Binder variants against a probable nicotinate-nucleotide adenylyltransferase

The starting design is a 65-residue minibinder that lays two helices against a probable nicotinate-nucleotide adenylyltransferase from Chloroflexota. All structures and binding effects here are computed, not measured.

Target sequence: MTMNWSGRIDHMRIGIFGGTFDPPHIGHLILAAEALEQLKLDKVLWALTADPPHKQGQVISPVDVRLQLLQAALADNSAFEISRVEIDRPGPHYAVDTVRILQEQYAQAALIYLFGSDSLRDLISWHTPQDLTARVGGYGVMHRPAIEVDLAALERDIPGITAKVQFIDSPLVEISARQIRQRAAAGQTYRYFLPQRVFDLVEAFNLYRPVGIQEEGK

Starting binder: MPTLAEFLDAALEKAKSIPPSQRRAWFIEALAKFRKEMRAYHREQRLANGEDPDDVDARLRLTFQ

In silico complex, binder last:
Amino acid sequence: MTMNWSGRIDHMRIGIFGGTFDPPHIGHLILAAEALEQLKLDKVLWALTADPPHKQGQVISPVDVRLQLLQAALADNSAFEISRVEIDRPGPHYAVDTVRILQEQYAQAALIYLFGSDSLRDLISWHTPQDLTARVGGYGVMHRPAIEVDLAALERDIPGITAKVQFIDSPLVEISARQIRQRAAAGQTYRYFLPQRVFDLVEAFNLYRPVGIQEEGK
Amino acid sequence: MPTLAEFLDAALEKAKSIPPSQRRAWFIEALAKFRKEMRAYHREQRLANGEDPDDVDARLRLTFQ
Repeated sequence: MTMNWSGRIDHMRIGIFGGTFDPPHIGHLILAAEALEQLKLDKVLWALTADPPHKQGQVISPVDVRLQLLQAALADNSAFEISRVEIDRPGPHYAVDTVRILQEQYAQAALIYLFGSDSLRDLISWHTPQDLTARVGGYGVMHRPAIEVDLAALERDIPGITAKVQFIDSPLVEISARQIRQRAAAGQTYRYFLPQRVFDLVEAFNLYRPVGIQEEGK
Repeated sequence: MPTLAEFLDAALEKAKSIPPSQRRAWFIEALAKFRKEMRAYHREQRLANGEDPDDVDARLRLTFQ
């Protein structure tokens, strides 16, 4: 452990990447890796969602399973670290509270909140978005095609936000955890959507196949 | 007390003897049990080192469940 000078200007830049991760997949890893490089992050905290949003027709895996899959996905990169900030406390789990708590743990760091341009577009509807924006060191935004963000309108509603937005220039990887769960349930290939270790766990424990349904061959 | 990696290696081997339709439910239960036992083990280690029970329990609540 190397101890930093107390007199240093804030040099740590830490990305916060929230998600359900059921399962984590290469799209998540590519985004986090691009963020790490382009935003000059020292690490990315993968903050497992305690209160995942409702999924139509899907049962969300228990927290312990999602933690295990995430650990398997992140094992190869020491700059990626799991954060238990949401799962280790009672709800509600607002982003502003996640940032506040993490800032207490990383007092000298700039916290860069990572999300897609759809989340940036909708940020005004989040809980206390002005307070969140004041607390973050920045937003790292993955641009999504067909999502237009009116930065002037956002600046009017959330003063100071445009100065904190950095877009991440990344290849588009249009895969989702829902797509992977559907493929696994249907016996369709999903091998290269997942890191090897995550795929091995999904297969070994039959994590996403309906009970009593068997598919010939993979 | 086995590490998480040791637990997973054993769980992967055990899964081969469990009917496929039961593997998800078995893994969920086994993993939950392992994490509960790990928390209890670390609690006992901290208490044996003289830490205040109230401080230990507060810390463990922040790291599990």

Binder residues A11, L12, A15, R23, W26 and F27 gather around target F205, while binder P20 and R24 hydrogen-bond to the adjoining target loop. Binder L4, L8 and L31 lie against target Q68, and binder R35 forms a salt bridge with target D64. Every edit is made in the binder and compared with the baseline, the best design so far.

1. Introduced into the starting binder, F64->Y is predicted to be neutral for binding. Either ring at this loop position only grazes target R84, so the added hydroxyl appears to have little to do. The baseline keeps F64.

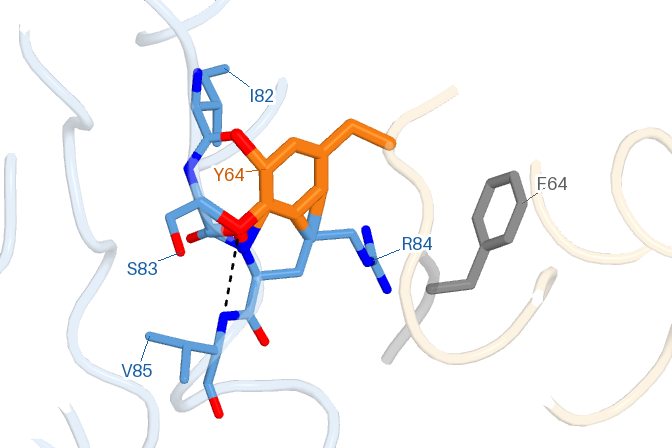
F64->Y near target I82, S83, R84 and V85, with the old binder laid onto the new pose (old side chain gray, new orange, target blue). Dashes in these pictures mark polar contacts in a single prediction; only those that persist from model to model count as bonds in the text.

2. Given L4->F, binding is expected to diminish. The leucine in helix 1 rests against target Q68, whereas the phenylalanine variant cannot be placed reliably. The aromatic ring may be too bulky for this spot. L4 stays.

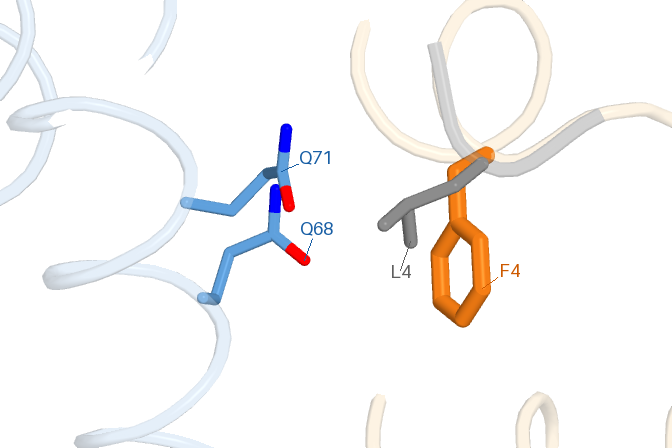
L4->F beside target Q68 and Q71.

3. Evaluated for binding, T63->D neither helps nor hurts in the prediction. The loop threonine makes a backbone hydrogen bond to target R84, and the aspartate holds no lasting contact despite its complementary charge. That bond therefore seems dispensable. The edit is not kept.

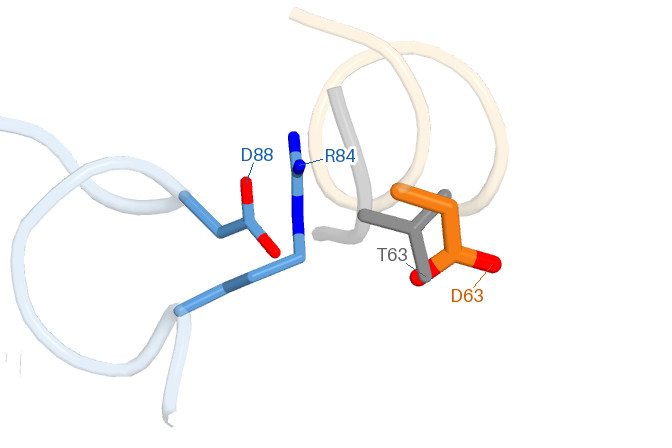
T63->D with target R84 and D88.

4. Placed in the baseline, R24->M appears highly unfavorable to predicted binding. The arginine in helix 2 makes a backbone-to-backbone hydrogen bond with target F205, lies against target L207 and hydrogen-bonds to its backbone. With methionine, no dependable pose emerges, perhaps because this target loop suits a side chain with positive charge or hydrogen-bond donors. R24 stays.

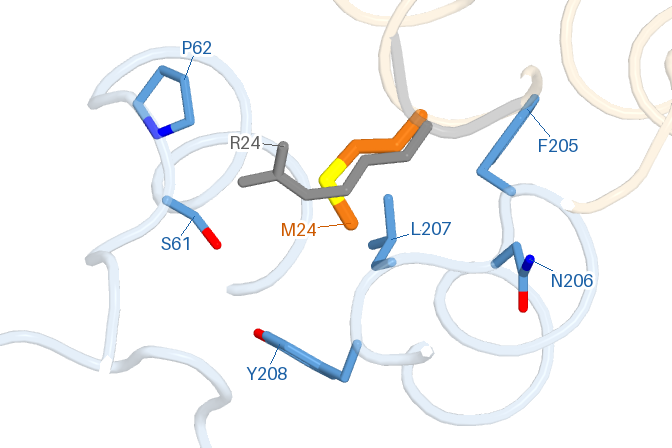
R24->M laid onto the earlier pose, near target P62 and F205 through Y208.

5. In this binder, L31->V is a predicted improvement. The leucine in helix 2 touches target D64, V65 and Q68; valine keeps D64 and Q68, and the pose shifts. Binder L4 now meets target Q71, binder L8 meets target L201, and binder D9 forms a salt bridge with target R197. Binder L12 leaves target F205, and binder R35 loses its bridge to target D64. The smaller side chain may let the helices settle more favorably. This variant becomes the baseline.

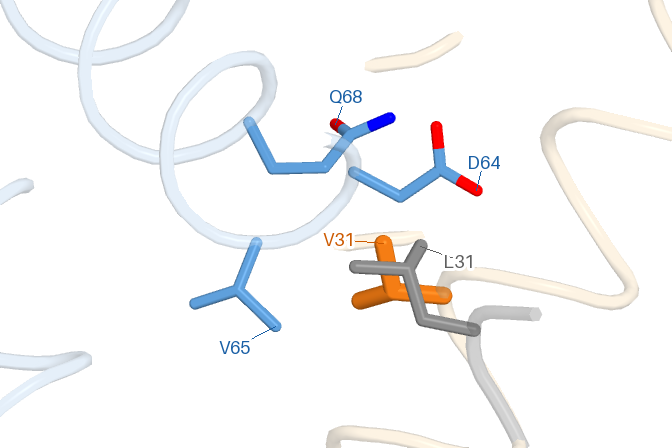
L31->V among target D64, V65 and Q68.

6. With P20->K, weaker binding is expected. Lysine keeps the backbone hydrogen bond to target N206 and adds contact with target K218. Binder R35 regains its bridge to target D64, and binder R61 reaches target D88. These gains do not explain the decline; proline may help set the start of helix 2. P20 stays.

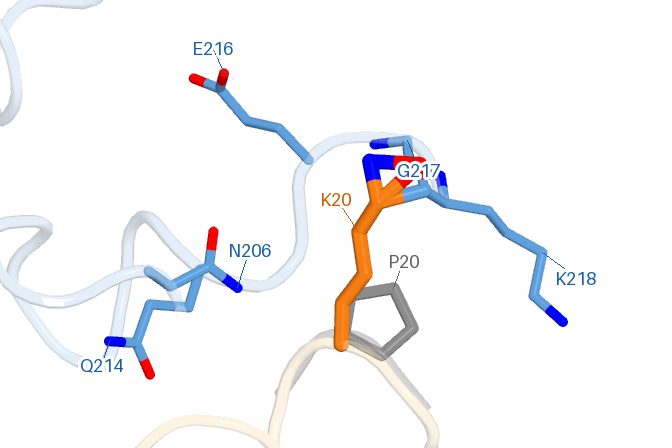
P20->K with target N206, Q214, E216 and K218.

7. Binding computed for F34->I is about unchanged. The phenylalanine in helix 2 only brushes target Q68, and isoleucine makes no stable contact, suggesting a peripheral position. Contacts gained elsewhere, including binder V31 with target V65, bring no net benefit. The baseline stands.

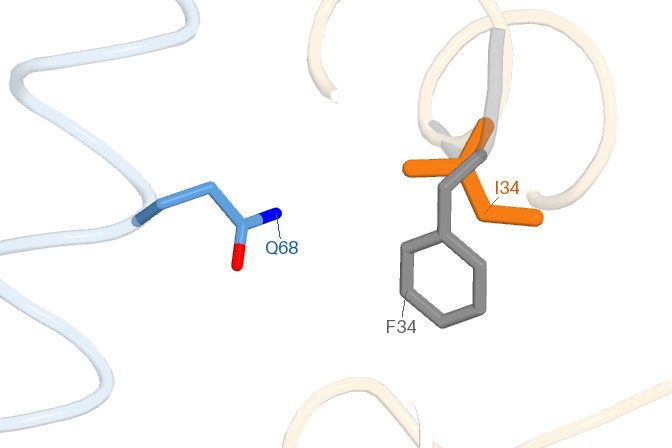
F34->I near target Q68.

8. In the baseline, L62->P looks unfavorable to modelled binding. The leucine, in helix 3, pairs its backbone with that of target R84 and nestles against target V85, I101 and Q105. Proline holds none of these contacts, and binder F64 also leaves target L67 and Q71. Lacking both a backbone NH and leucine's reach, proline probably unseats this end of the binder. L62 stays.

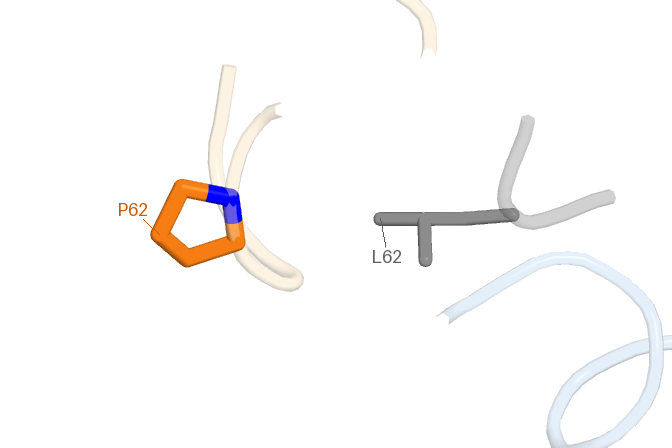
L62->P with the old binder laid onto the new pose and no target residue close enough to draw.

9. Introducing F27->Y is a large predicted setback. The phenylalanine in helix 2 sits against target L201, F205 and L207, while the tyrosine variant has no trustworthy placement. A likely reason is the cost of burying a hydroxyl among these hydrophobic side chains. F27 stays.

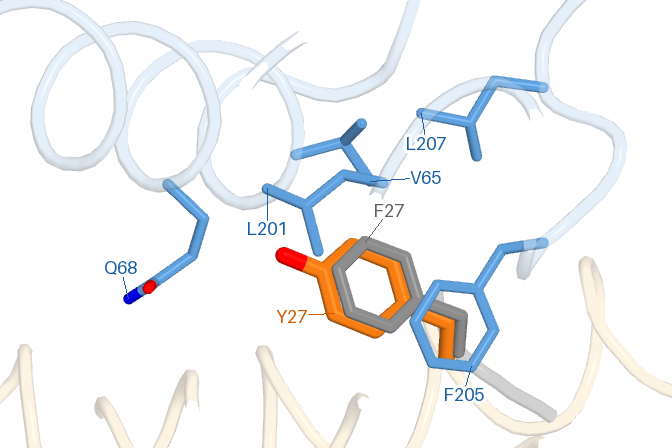
F27->Y among target V65, Q68, L201, F205 and L207.

10. Given W26->V, expected binding falls sharply. The tryptophan in helix 2 lies against target F205, and with valine the pose becomes uncertain. A short, branched side chain probably cannot replace the broad indole surface, which may also support the binder's own fold. W26 stays.

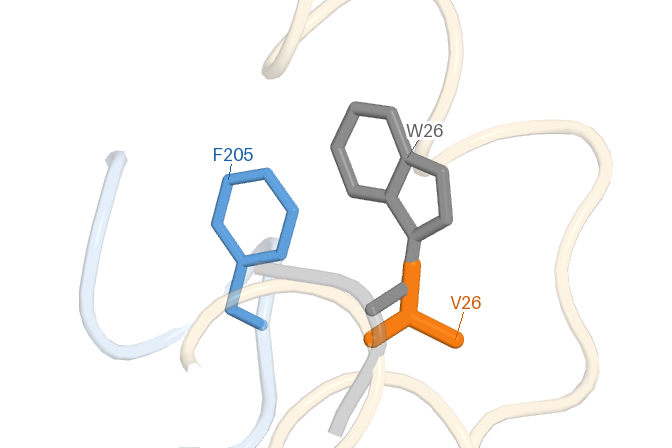
W26->V beside target F205.

11. On evaluation, R61->E hurts predicted binding. The arginine in helix 3 only skims target R84 and I87, and glutamate has no steady partner. The neighbors lose more: binder L62 gives up its backbone bond with target R84 and its contact with target V85, and binder F64 leaves target L67. Repulsion from nearby target D88 may displace the segment. R61 stays.

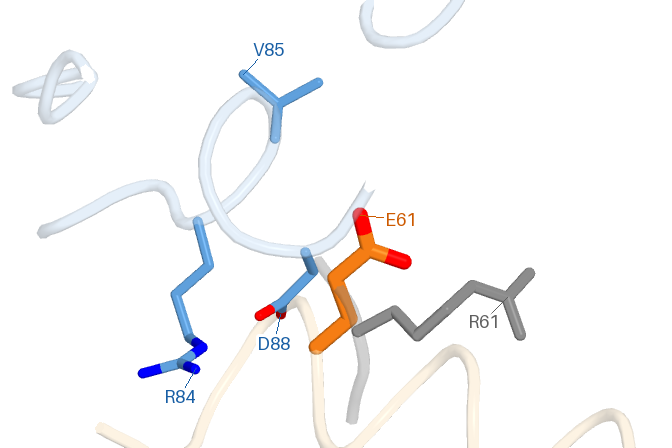
R61->E with target R84, V85 and D88.

12. Placed in the baseline, L4->P appears strongly favorable to predicted binding. Both residues touch target Q71. Binder R35 gains a hydrogen bond to target Q68, while binder R24 loses its backbone bond with target F205. This exchange hardly explains so large a gain. Compact proline may steady the first turn of helix 1 and fit where phenylalanine seemed too bulky. The new baseline carries P4 and V31.

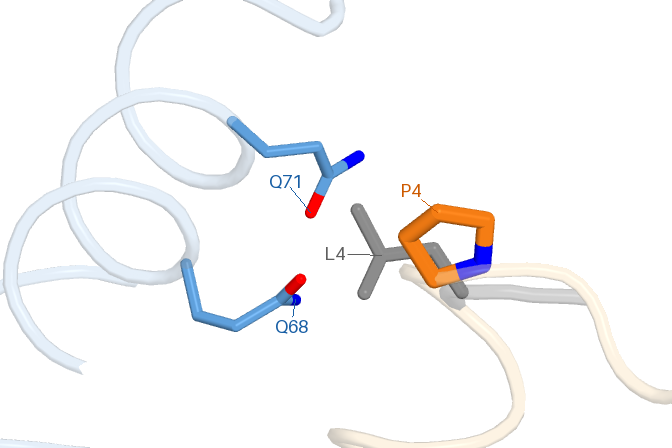
L4->P beside target Q68 and Q71.

13. Introduced into this binder, R35->H improves modelled binding. The arginine in helix 2 touches target D64 and Q68 and hydrogen-bonds only to Q68. Histidine hydrogen-bonds to both and also rests on target L67, suggesting that its compact polar ring suits their spacing. Binder P4 and F7 gain contacts with target Q68, and binder F27 trades target L207 for V65. H35 joins the baseline.

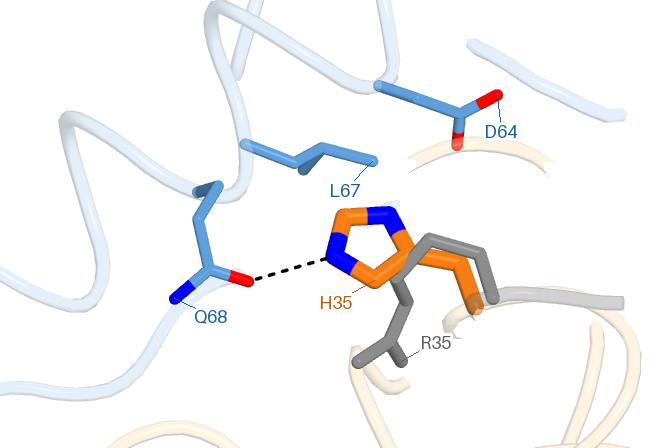
R35->H among target D64, L67 and Q68.

14. With V31->Q, much weaker binding is expected. Valine now touches target D64, V65 and Q68, but glutamine misses V65. Target Q68 loses its contact with binder F7 and its hydrogen bond with binder H35, and binder A32 leaves target D64. A longer, polar side chain seems to disturb this close fit. V31 stays.

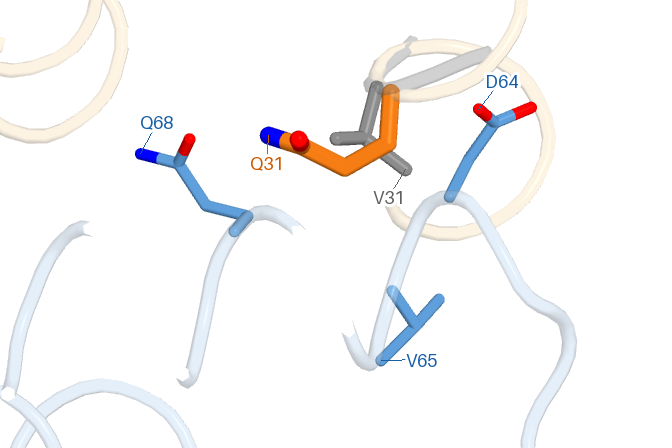
V31->Q with target D64, V65 and Q68.

15. Binding computed for V31->N is far poorer. Asparagine also keeps target D64 and Q68 but misses V65, and binder A32 again leaves target D64. Gains at binder R24, F27 and I28 do not compensate. Since asparagine is close to valine in size, polarity is the likelier problem shared by the two amides. The baseline stands.

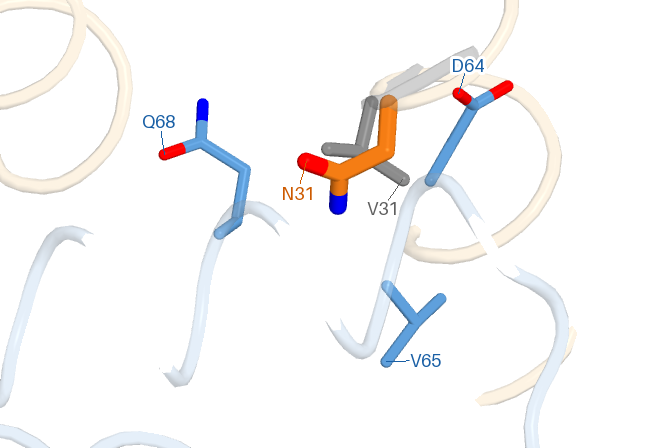
V31->N with target D64, V65 and Q68.

16. In the baseline, R24->K seems inconsequential for predicted binding. Arginine here touches target L207 and Q214; lysine keeps L207 and hydrogen-bonds to its backbone, while binder R39 loses its salt bridge with target D88. Together with the methionine result on an earlier baseline, this suggests that either long, positive side chain serves. R24 is retained.

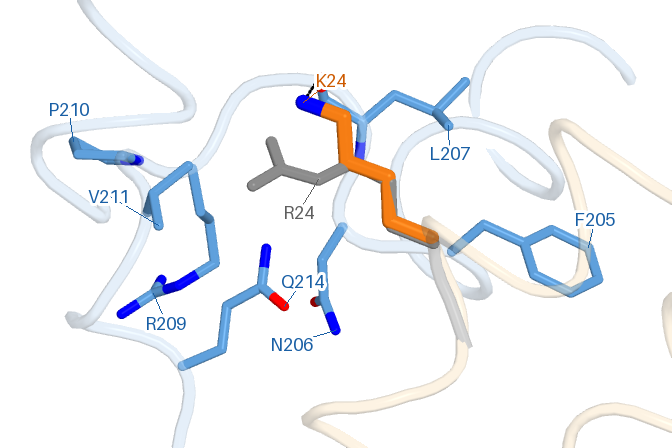
R24->K near target F205, N206, L207, R209 and Q214.

17. In this binder, R39->E is a predicted setback. The arginine in helix 2 forms a salt bridge with target D88 and lies against target R84 despite their like charges. Glutamate holds neither, and new contacts at binder L8, R24 and F64 do not make up the difference. Losing the bridge plausibly outweighs any relief from repulsion. R39 stays.

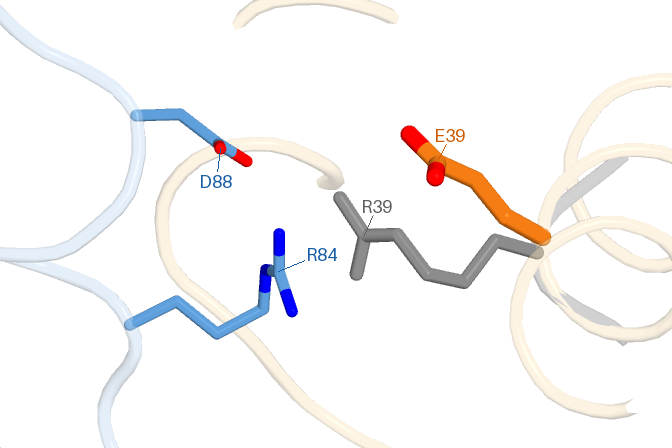
R39->E with target R84 and D88.

18. Given R39->D, binding is expected to weaken. Aspartate replaces the bridge to target D88 with one to target R84, which binder F64 now also touches. Both acidic residues fall short, so arginine's reach and its pairing with target D88 appear to matter more than simply having a salt bridge. The baseline is unchanged.

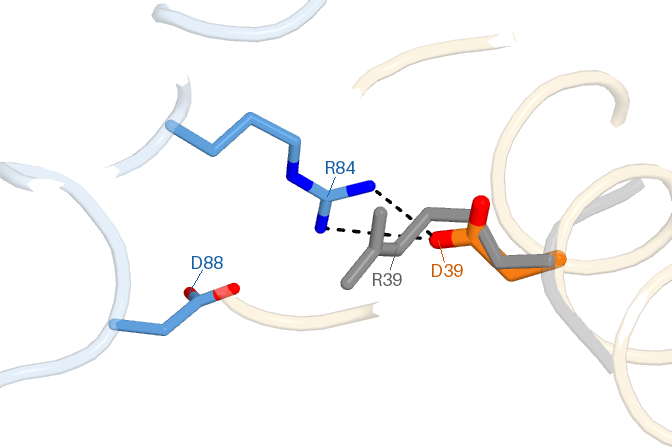
R39->D with target R84 and D88.

The best design is variant 13, which carries L4->P, L31->V and R35->H. Its predicted binding is far better than that of the start, and its interface is modelled with confidence.

Final binder: MPTPAEFLDAALEKAKSIPPSQRRAWFIEAVAKFHKEMRAYHREQRLANGEDPDDVDARLRLTFQ

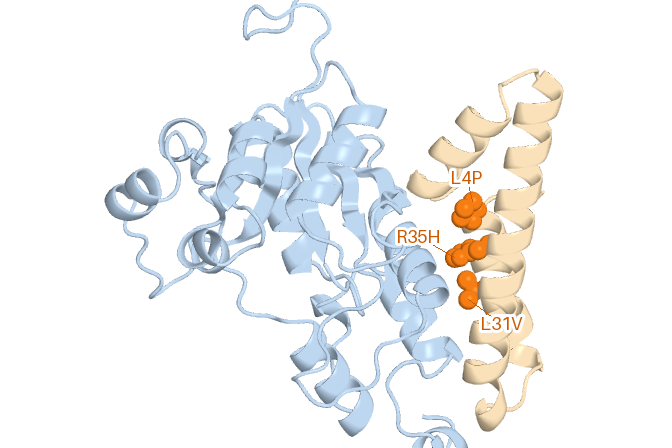
The final complex, with the target pale blue, the binder pale orange and the side chains that differ from the start as orange spheres.

Against this target, the predictions favor a hydrophobic cluster around target L201 and F205, with tryptophan at binder position 26 and phenylalanine at 27. Along the target helix bearing D64, Q68 and Q71, they favor compact binder residues: proline at 4, nonpolar valine at 31, and histidine at 35 to hydrogen-bond with both D64 and Q68. On the flanks, they favor arginine or lysine at binder 24 beside target L207, arginine at binder 39 facing target D88, and leucine at binder 62, with its backbone paired to target R84.

In the binder, the predictions argue against a bulky ring at 4, lysine for proline at 20, methionine at 24, a small side chain at 26, a hydroxyl at 27, amides at 31, negative charge at 39 or 61, and proline at 62.